# Edits to an antibody Fv against a Bacillus fibronectin type III domain-containing protein

The target is a fibronectin type III domain-containing protein from Bacillus.

Target sequence: MKSKAVEFVTPPKAPENFQYQDLKNKSVKLTWDTVSGAQKYRVYRFSVKIAEVSNPSWSTTYLTPGTAYNFFVTAVGEGGESKQSNWIYFTAPKE

Starting Fv, with VH and VL each numbered sequentially: VH: QVQLQQSDAELVKPGASVKISCKASGYTFTDYAMHWVKQKPEQGLEWIGYIDIEFGDTKYNEKFKGKATLTADKSSSTAYMQLNSLTSEDSAVYFCKMGEFGYWGQGTTLTVSS VL: DIVMTQSQKFMSTSLGNRVSVTCKASQNIRKFLAWFQQKPGQSPKTLIYSASTRKSGVPDRFTGSGSGTDFTLTINNVQSEDLAEYFCQQILRPPYTFGGGTKLEIK

In silico complex, binder last:
Amino acid sequence: MKSKAVEFVTPPKAPENFQYQDLKNKSVKLTWDTVSGAQKYRVYRFSVKIAEVSNPSWSTTYLTPGTAYNFFVTAVGEGGESKQSNWIYFTAPKE
Amino acid sequence: QVQLQQSDAELVKPGASVKISCKASGYTFTDYAMHWVKQKPEQGLEWIGYIDIEFGDTKYNEKFKGKATLTADKSSSTAYMQLNSLTSEDSAVYFCKMGEFGYWGQGTTLTVSS
Amino acid sequence: DIVMTQSQKFMSTSLGNRVSVTCKASQNIRKFLAWFQQKPGQSPKTLIYSASTRKSGVPDRFTGSGSGTDFTLTINNVQSEDLAEYFCQQILRPPYTFGGGTKLEIK
Repeated sequence: MKSKAVEFVTPPKAPENFQYQDLKNKSVKLTWDTVSGAQKYRVYRFSVKIAEVSNPSWSTTYLTPGTAYNFFVTAVGEGGESKQSNWIYFTAPKE
Repeated sequence: QVQLQQSDAELVKPGASVKISCKASGYTFTDYAMHWVKQKPEQGLEWIGYIDIEFGDTKYNEKFKGKATLTADKSSSTAYMQLNSLTSEDSAVYFCKMGEFGYWGQGTTLTVSS
Repeated sequence: DIVMTQSQKFMSTSLGNRVSVTCKASQNIRKFLAWFQQKPGQSPKTLIYSASTRKSGVPDRFTGSGSGTDFTLTINNVQSEDLAEYFCQQILRPPYTFGGGTKLEIK
């Protein structure tokens, strides 16, 4: 059930320039552009929410080597959750 | 070692509800979503939905919306699936599964009989 | 919904042979496919994920290949304990649909 104020405010725009960098067999850094009106961002791996962060980045050291991953992110603001960012795909190196 | 221990088989009447448990051990419970899968003989496997343990968010196969409710208790490392308004079509073996690629529970047989 | 099709419902083979189980997706799922083994009376066991990556503890005689829409699980040097049903599942996006299964019999 949304509050009265939430019903009248639109969600933020979808995050743009979602990308990965510094990919290693167990680690990666994900970054995206800051979204106006976002209070937080949600990170999705295999379409499952795995993190909520306040900055437009997320990193992990818990990748499984050899695994193919997909991610997208959304922005959350007063008006709710945005549409999905572009999806990114990468395979963690085996070594 | 990772283990998913499901609750015992259930024999219930049409119209009732049942709550199946899945107790996890051997890993950090909040690191992986818990998925639930239905298996009927001759109908194969159907994905029911998942619950994200850390945040409590759920996603359901449209076929099971209103039928299944997924919850979890972080303190006991236990995930639950409640099935409502049972009919004979709900008779099946139900599995919990750790994450997208992880281990499966041993299964819980549900028999709905008048 | 992404439909996963395993056109071979039953397969029969002899010890030591090579068999291939196929799985076709109705849409491009890249490498987001897993293979499971279910022995009679048991729960499924994950064999392969990311189309070709063996889960820890799975013998190397099981190999997965393919990407996009066409996928194959190959069992080399078939052993008696490989008597099971084999399922594929796409994990690109919900609902995470399964193939219909392929039952492998050992002569």

All structures and binding effects described here are computed predictions, and none is measured.

## Contacts around target Phe46 to Lys49

The first design changes VL arginine 93 to lysine in CDR-L3, where the arginine only grazes target Ser47 and Trp87. It ranks about level with the starting Fv, which remains the running best. The lysine is just as peripheral, which may explain why one positive side chain can stand in for another. VL Ile91 loses its contact with target Phe46 at no evident cost.

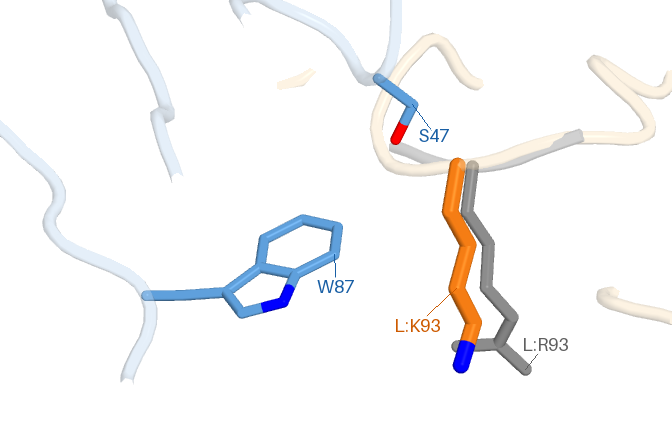
VL arginine 93 to lysine near target Ser47 and Trp87, with the old side chain gray, the new one orange and target residues blue. Throughout, dashed lines are the polar contacts of just the one model drawn; the text follows the consensus of the predictions, so the two can differ.

In CDR-H1, VH alanine 33 to phenylalanine replaces a methyl group that rests against target Val48. The design comes out far behind the running best in the prediction. The model cannot place it reliably on the target, so its contacts are unknown. The space beside Val48 may be too tight for a ring.

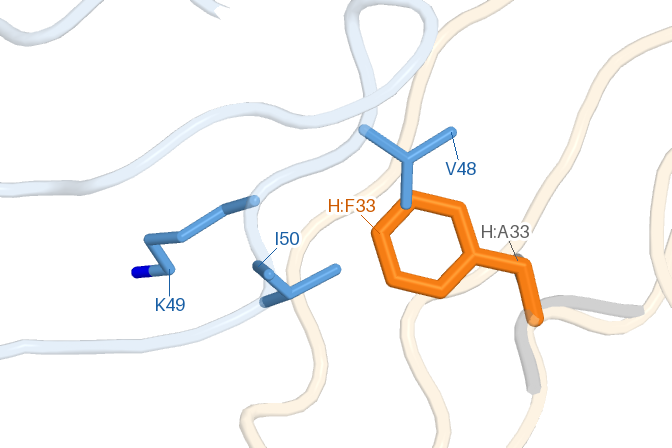
VH alanine 33 to phenylalanine, overlaid on the earlier design's pose, with target Val48, Lys49 and Ile50.

VH aspartate 57 to serine alters a CDR-H2 residue that forms a salt bridge with target Lys49. This design scores below the running best. The serine hardly reaches the lysine; elsewhere, the VL Leu92 backbone gains a hydrogen bond to target Asn70 and VL Ile91 leaves target Phe46. The likely cost is the charge pair, which a short, neutral side chain cannot supply.

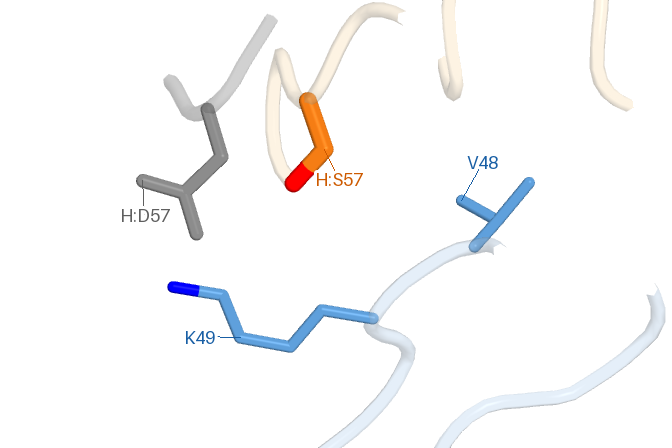
VH aspartate 57 to serine, with target Val48 and Lys49.

VL phenylalanine 32 to tyrosine adds a hydroxyl to a CDR-L1 ring nestled among target Phe46, Ala68, Tyr69, Asn70 and Tyr89. By the model, the result is far less likely to bind than the running best. No dependable structure of the complex emerges. A site this enclosed plausibly offers neither room nor a well-placed partner for the hydroxyl.

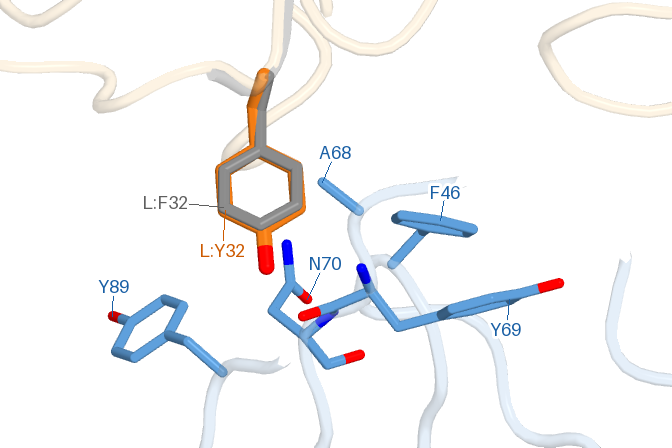
VL phenylalanine 32 to tyrosine, overlaid on the earlier design's pose, with target Phe46, Ala68, Tyr69, Asn70 and Tyr89.

VL tyrosine 96 to phenylalanine edits a CDR-L3 residue that hydrogen bonds to the backbone of target Phe46. The design comes out ahead in the prediction and becomes the running best, so the edit is carried forward. The phenylalanine lacks that bond and only brushes target Phe46 and Ser47, so the contacts do not explain the gain. Possibly the bond does not repay the cost of stripping water from the hydroxyl.

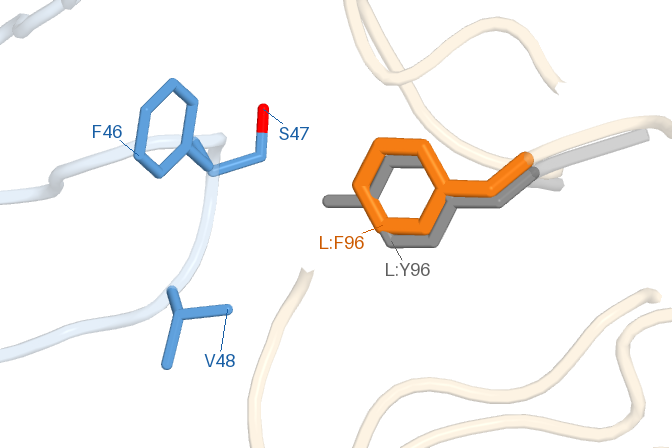
VL tyrosine 96 to phenylalanine, with target Phe46, Ser47 and Val48.

The next design combines VH tyrosine 50 to glutamate in CDR-H2 with VH phenylalanine 101 to tryptophan in CDR-H3. The tyrosine lies against target Ser47 and Val48 and hydrogen bonds to the Ser47 backbone, while the phenylalanine meets target Phe46. The pair ranks far lower than the running best.

VH Glu50 keeps only the Val48 contact, and VH Trp101 spans target Phe46 and Thr67. VH Ala33 and Phe55 lose touch with target Val48 and Glu52, respectively, while the VL Leu92 backbone bonds to target Asn70. Placing a charge beside the nonpolar valine may be costly, but this design does not separate the edits.

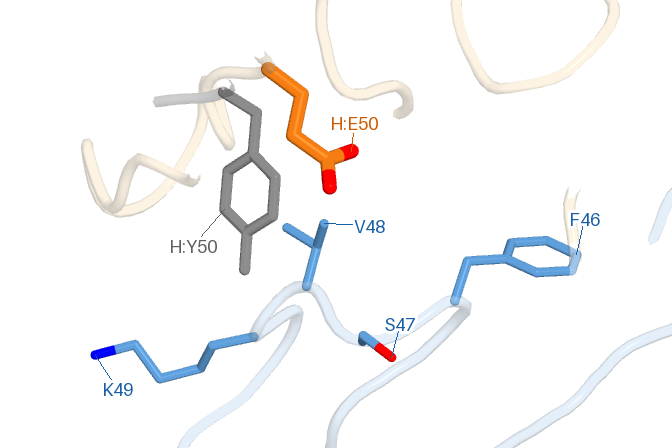
VH tyrosine 50 to glutamate, with target Phe46, Ser47, Val48 and Lys49.

## The VL surface facing target Gly66 to Ala68 and Tyr89

VL tyrosine 49 to tryptophan, in the framework, comes with VL serine 50 to asparagine in CDR-L2. Both original residues touch target Thr67, and the serine also contacts target Ala68 and hydrogen bonds to its backbone. Together the edits score far below the running best.

VL Trp49 reaches target Thr64 as well as Thr67, and VL Asn50 keeps the Ala68 interactions. However, the hydrogen bonds from VL Thr53 to target Gly66 and from VH Tyr50 to target Ser47 disappear. VH Asp52 gains a salt bridge with target Lys49, while VH Asp57 approaches the like charge of target Glu52. Such distant changes suggest that the added bulk shifts the whole Fv.

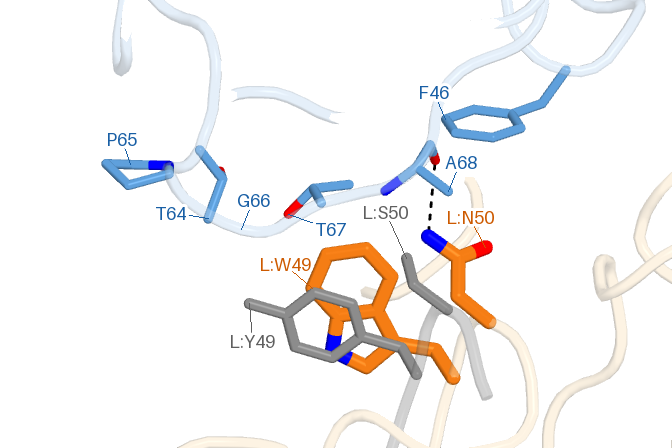
VL tyrosine 49 to tryptophan and VL serine 50 to asparagine, with target Phe46 and Thr64 to Ala68.

VL arginine 30 to phenylalanine replaces a CDR-L1 side chain that leans on target Tyr89. The prediction puts this design far behind the running best. The new ring finds no stable contact, VH Ala33 parts from target Val48, and VH Asp57 again nears target Glu52. Arginine's long, flexible chain may reach the tyrosine in a way that a rigid ring cannot.

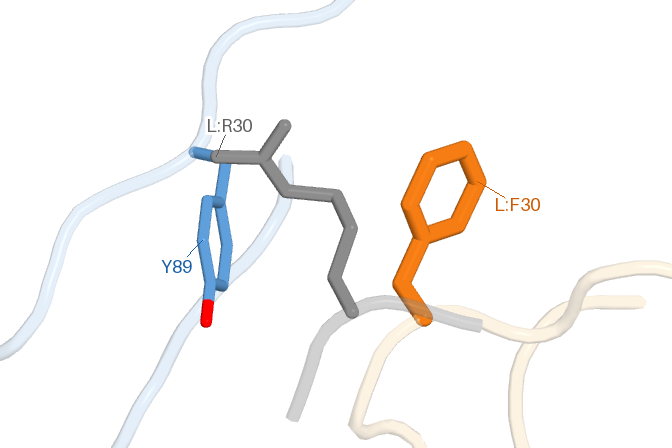
VL arginine 30 to phenylalanine, with target Tyr89.

VL serine 50 to phenylalanine is a single edit to the residue that touches target Thr67 and bonds to the Ala68 backbone. The design is much less likely to bind than the running best, by the model. Its placement on the target is uncertain, but a large ring probably cannot fit where serine sits so near the target's main chain.

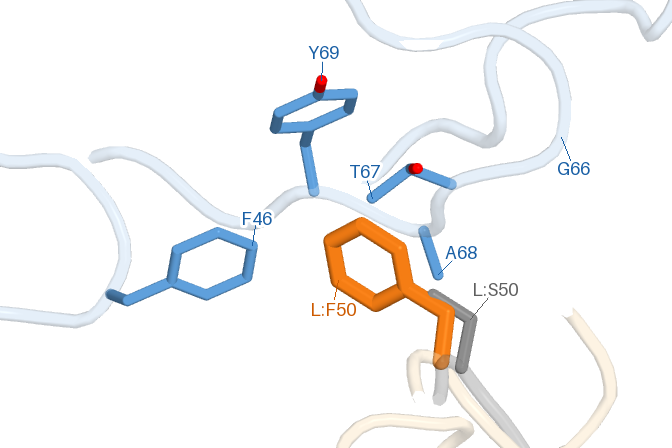
VL serine 50 to phenylalanine, overlaid on the earlier design's pose, with target Phe46 and Gly66 to Tyr69.

VL serine 50 to glycine and VL threonine 53 to serine trim CDR-L2 residues that hydrogen bond to the target backbone at Ala68 and Gly66, respectively. Against the running best, this design ranks far lower. The model settles on no clear binding geometry. Glycine removes a hydroxyl and serine lacks threonine's branching methyl, so either edit could loosen the loop.

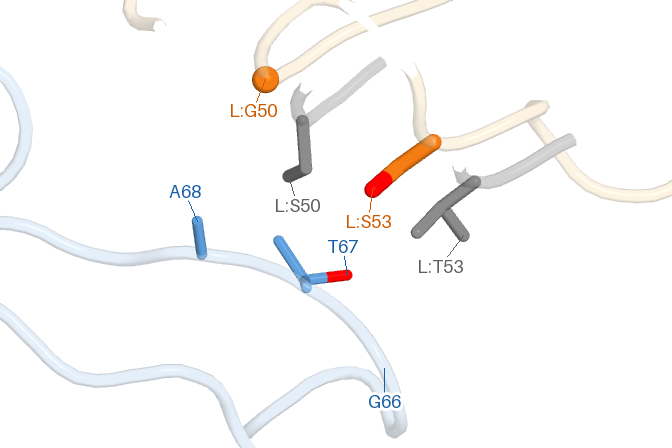
VL serine 50 to glycine and VL threonine 53 to serine, with target Gly66, Thr67 and Ala68.

## VH and VL contacts around target Phe46, Thr67 and Trp87

VH aspartate 52 to serine, in CDR-H2, is paired with VH phenylalanine 101 to tryptophan. The aspartate only skims target Val48 and Lys49, and the phenylalanine rests on target Phe46. The design scores above the running best and replaces it, with both edits carried forward.

VH Ser52 stays at the margin, while VH Trp101 covers target Phe46 and extends to Thr67, which VL Ser50 no longer touches. The broader ring may fill this space better, or removing a charge near VH Asp57 may help; neither edit is tested alone. Since tryptophan is tolerated here, VH Glu50 becomes the likelier cause of the earlier pairing's decline.

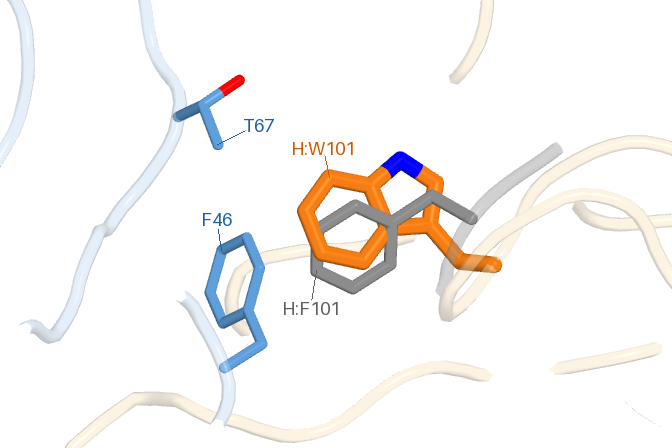
VH phenylalanine 101 to tryptophan, with target Phe46 and Thr67.

VL serine 50 to aspartate introduces a charge where the serine contacts target Ala68 and bonds to its backbone. This design falls far behind the new running best in the prediction. The aspartate preserves both interactions, but VL Tyr49 leaves target Thr67, VL Thr53 loses its bond to target Gly66, and VH Phe55 leaves target Glu52. A larger, charged group seems to fit only by displacing its neighbors.

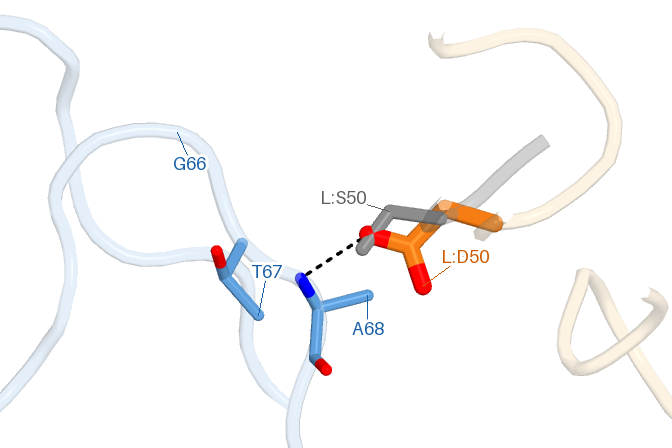
VL serine 50 to aspartate, with target Gly66, Thr67 and Ala68.

VH serine 52 to aspartate restores the starting residue, alongside VL leucine 92 to phenylalanine in CDR-L3. The serine lies at the fringe of target Val48 and Lys49, and the leucine sits against target Trp87. By the model, binding is far less likely than for the running best. No reliable complex is predicted, so crowding at Trp87 cannot be distinguished from an effect of the returning charge.

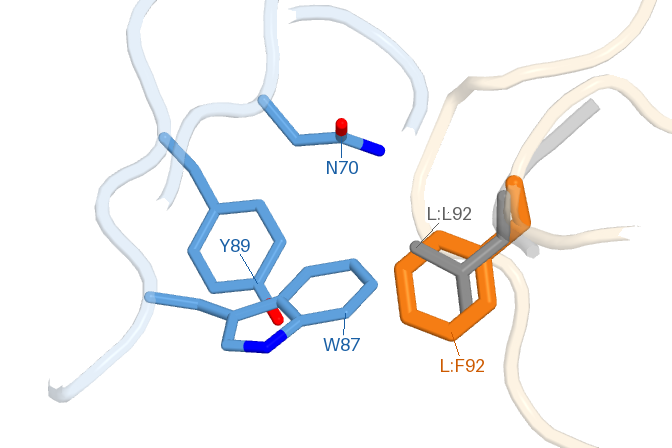
VL leucine 92 to phenylalanine, with target Asn70, Trp87 and Tyr89.

VL phenylalanine 32 to glutamine puts a polar amide in place of the ring surrounded by target Phe46, Ala68, Tyr69, Asn70 and Tyr89. The design scores far below the running best. Glutamine hydrogen bonds to Asn70 and the Ala68 backbone but gives up the aromatic neighbors, and VH Trp101 loses target Phe46 and Thr67. The new bonds apparently cannot replace the close fit of a nonpolar ring.

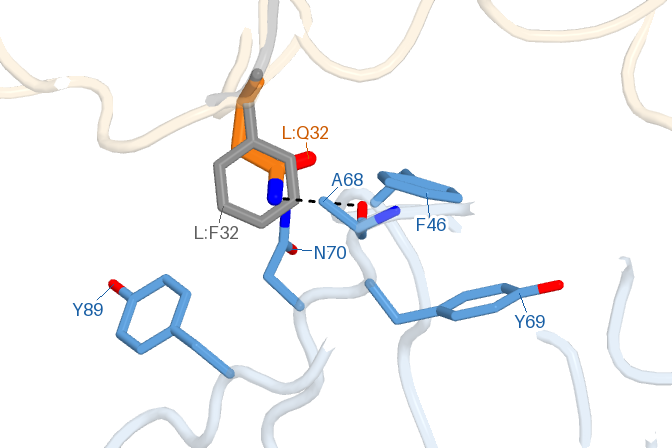
VL phenylalanine 32 to glutamine, with target Phe46, Ala68, Tyr69, Asn70 and Tyr89.

VL tyrosine 49 to glutamine accompanies VL arginine 93 to leucine. The tyrosine lies on target Thr67, and the arginine makes only glancing contact with target Ser47 and Trp87. The design roughly ties with the running best, and neither edit is kept. VL Gln49 hydrogen bonds to Thr67, VL Leu93 settles against Trp87, and the VH Asp31 backbone bonds to target Arg45. These added contacts bring no clear gain; both positions may be tolerant, or the edits may offset each other.

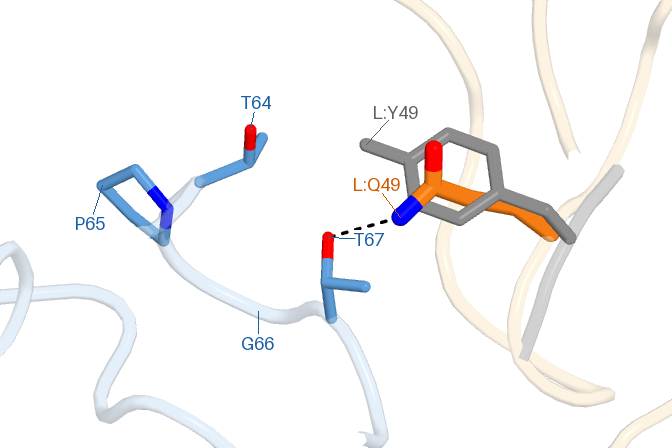
VL tyrosine 49 to glutamine, with target Thr64, Pro65, Gly66 and Thr67.

VL serine 50 to glutamine lengthens the residue that touches target Ala68 and bonds to its backbone. It ranks lower than the running best. The Ala68 interactions survive and the VL Leu92 backbone bonds to target Ser47, but VH Trp101 and VL Tyr49 both lose target Thr67, and VL Thr53 loses its bond to target Gly66. Extra length here again appears to push neighboring residues off the target.

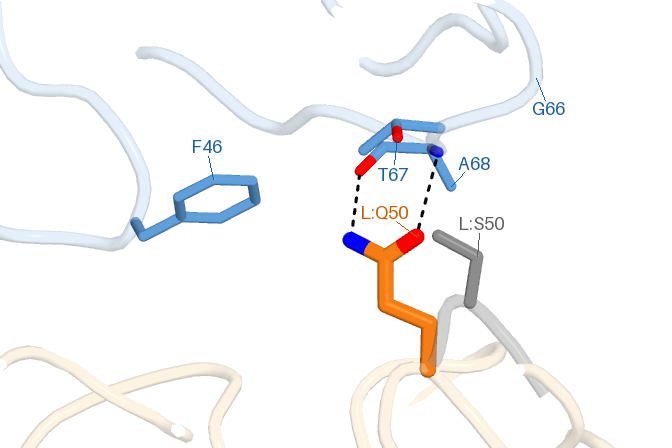
VL serine 50 to glutamine, with target Phe46, Gly66, Thr67 and Ala68.

## The interface as a whole

The best design overall carries VL tyrosine 96 to phenylalanine, VH aspartate 52 to serine and VH phenylalanine 101 to tryptophan. It comes out far ahead of the starting Fv in the prediction, and its interface is modelled with confidence.

Final Fv: VH: QVQLQQSDAELVKPGASVKISCKASGYTFTDYAMHWVKQKPEQGLEWIGYISIEFGDTKYNEKFKGKATLTADKSSSTAYMQLNSLTSEDSAVYFCKMGEWGYWGQGTTLTVSS VL: DIVMTQSQKFMSTSLGNRVSVTCKASQNIRKFLAWFQQKPGQSPKTLIYSASTRKSGVPDRFTGSGSGTDFTLTINNVQSEDLAEYFCQQILRPPFTFGGGTKLEIK

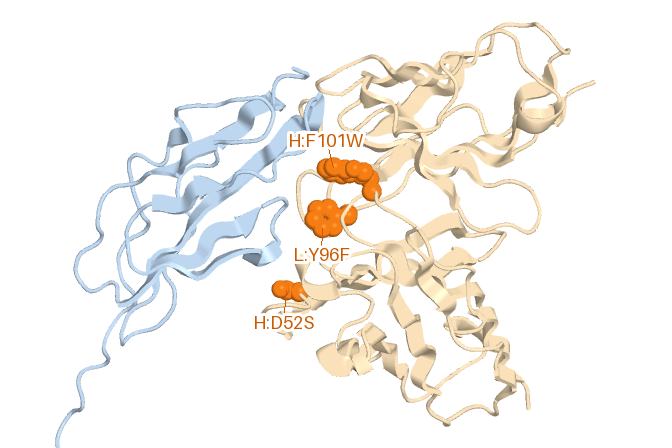
The whole final complex, with the target pale blue, the binder pale orange and side chains that differ from the start as orange spheres.

The predictions favor aromatic packing around target Phe46. VL 32 is best as phenylalanine, with tyrosine and glutamine both far behind, and VL 96 also prefers phenylalanine to tyrosine. Tryptophan at VH 101 bridges target Phe46 and Thr67, although a gain is seen only together with serine at VH 52.

Along target Ser47 to Glu52, the favored arrangement has a small residue at VH 33 and an aspartate at VH 57 to pair with target Lys49. It also retains VH Tyr50 against target Ser47 and Val48, and the unedited VH Phe55 along the strand. On the VL side, the model prefers arginine to phenylalanine at VL 30, beside target Tyr89. At VL 50 it favors serine, which bonds to target Ala68 while letting VL Thr53 reach target Gly66.

The predictions argue against bulk at VH 33, added bulk or negative charge at VL 50, and polar groups at VL 32. An extra hydrogen bond is a poor guide to predicted binding here, especially when it comes at the expense of the surrounding packing.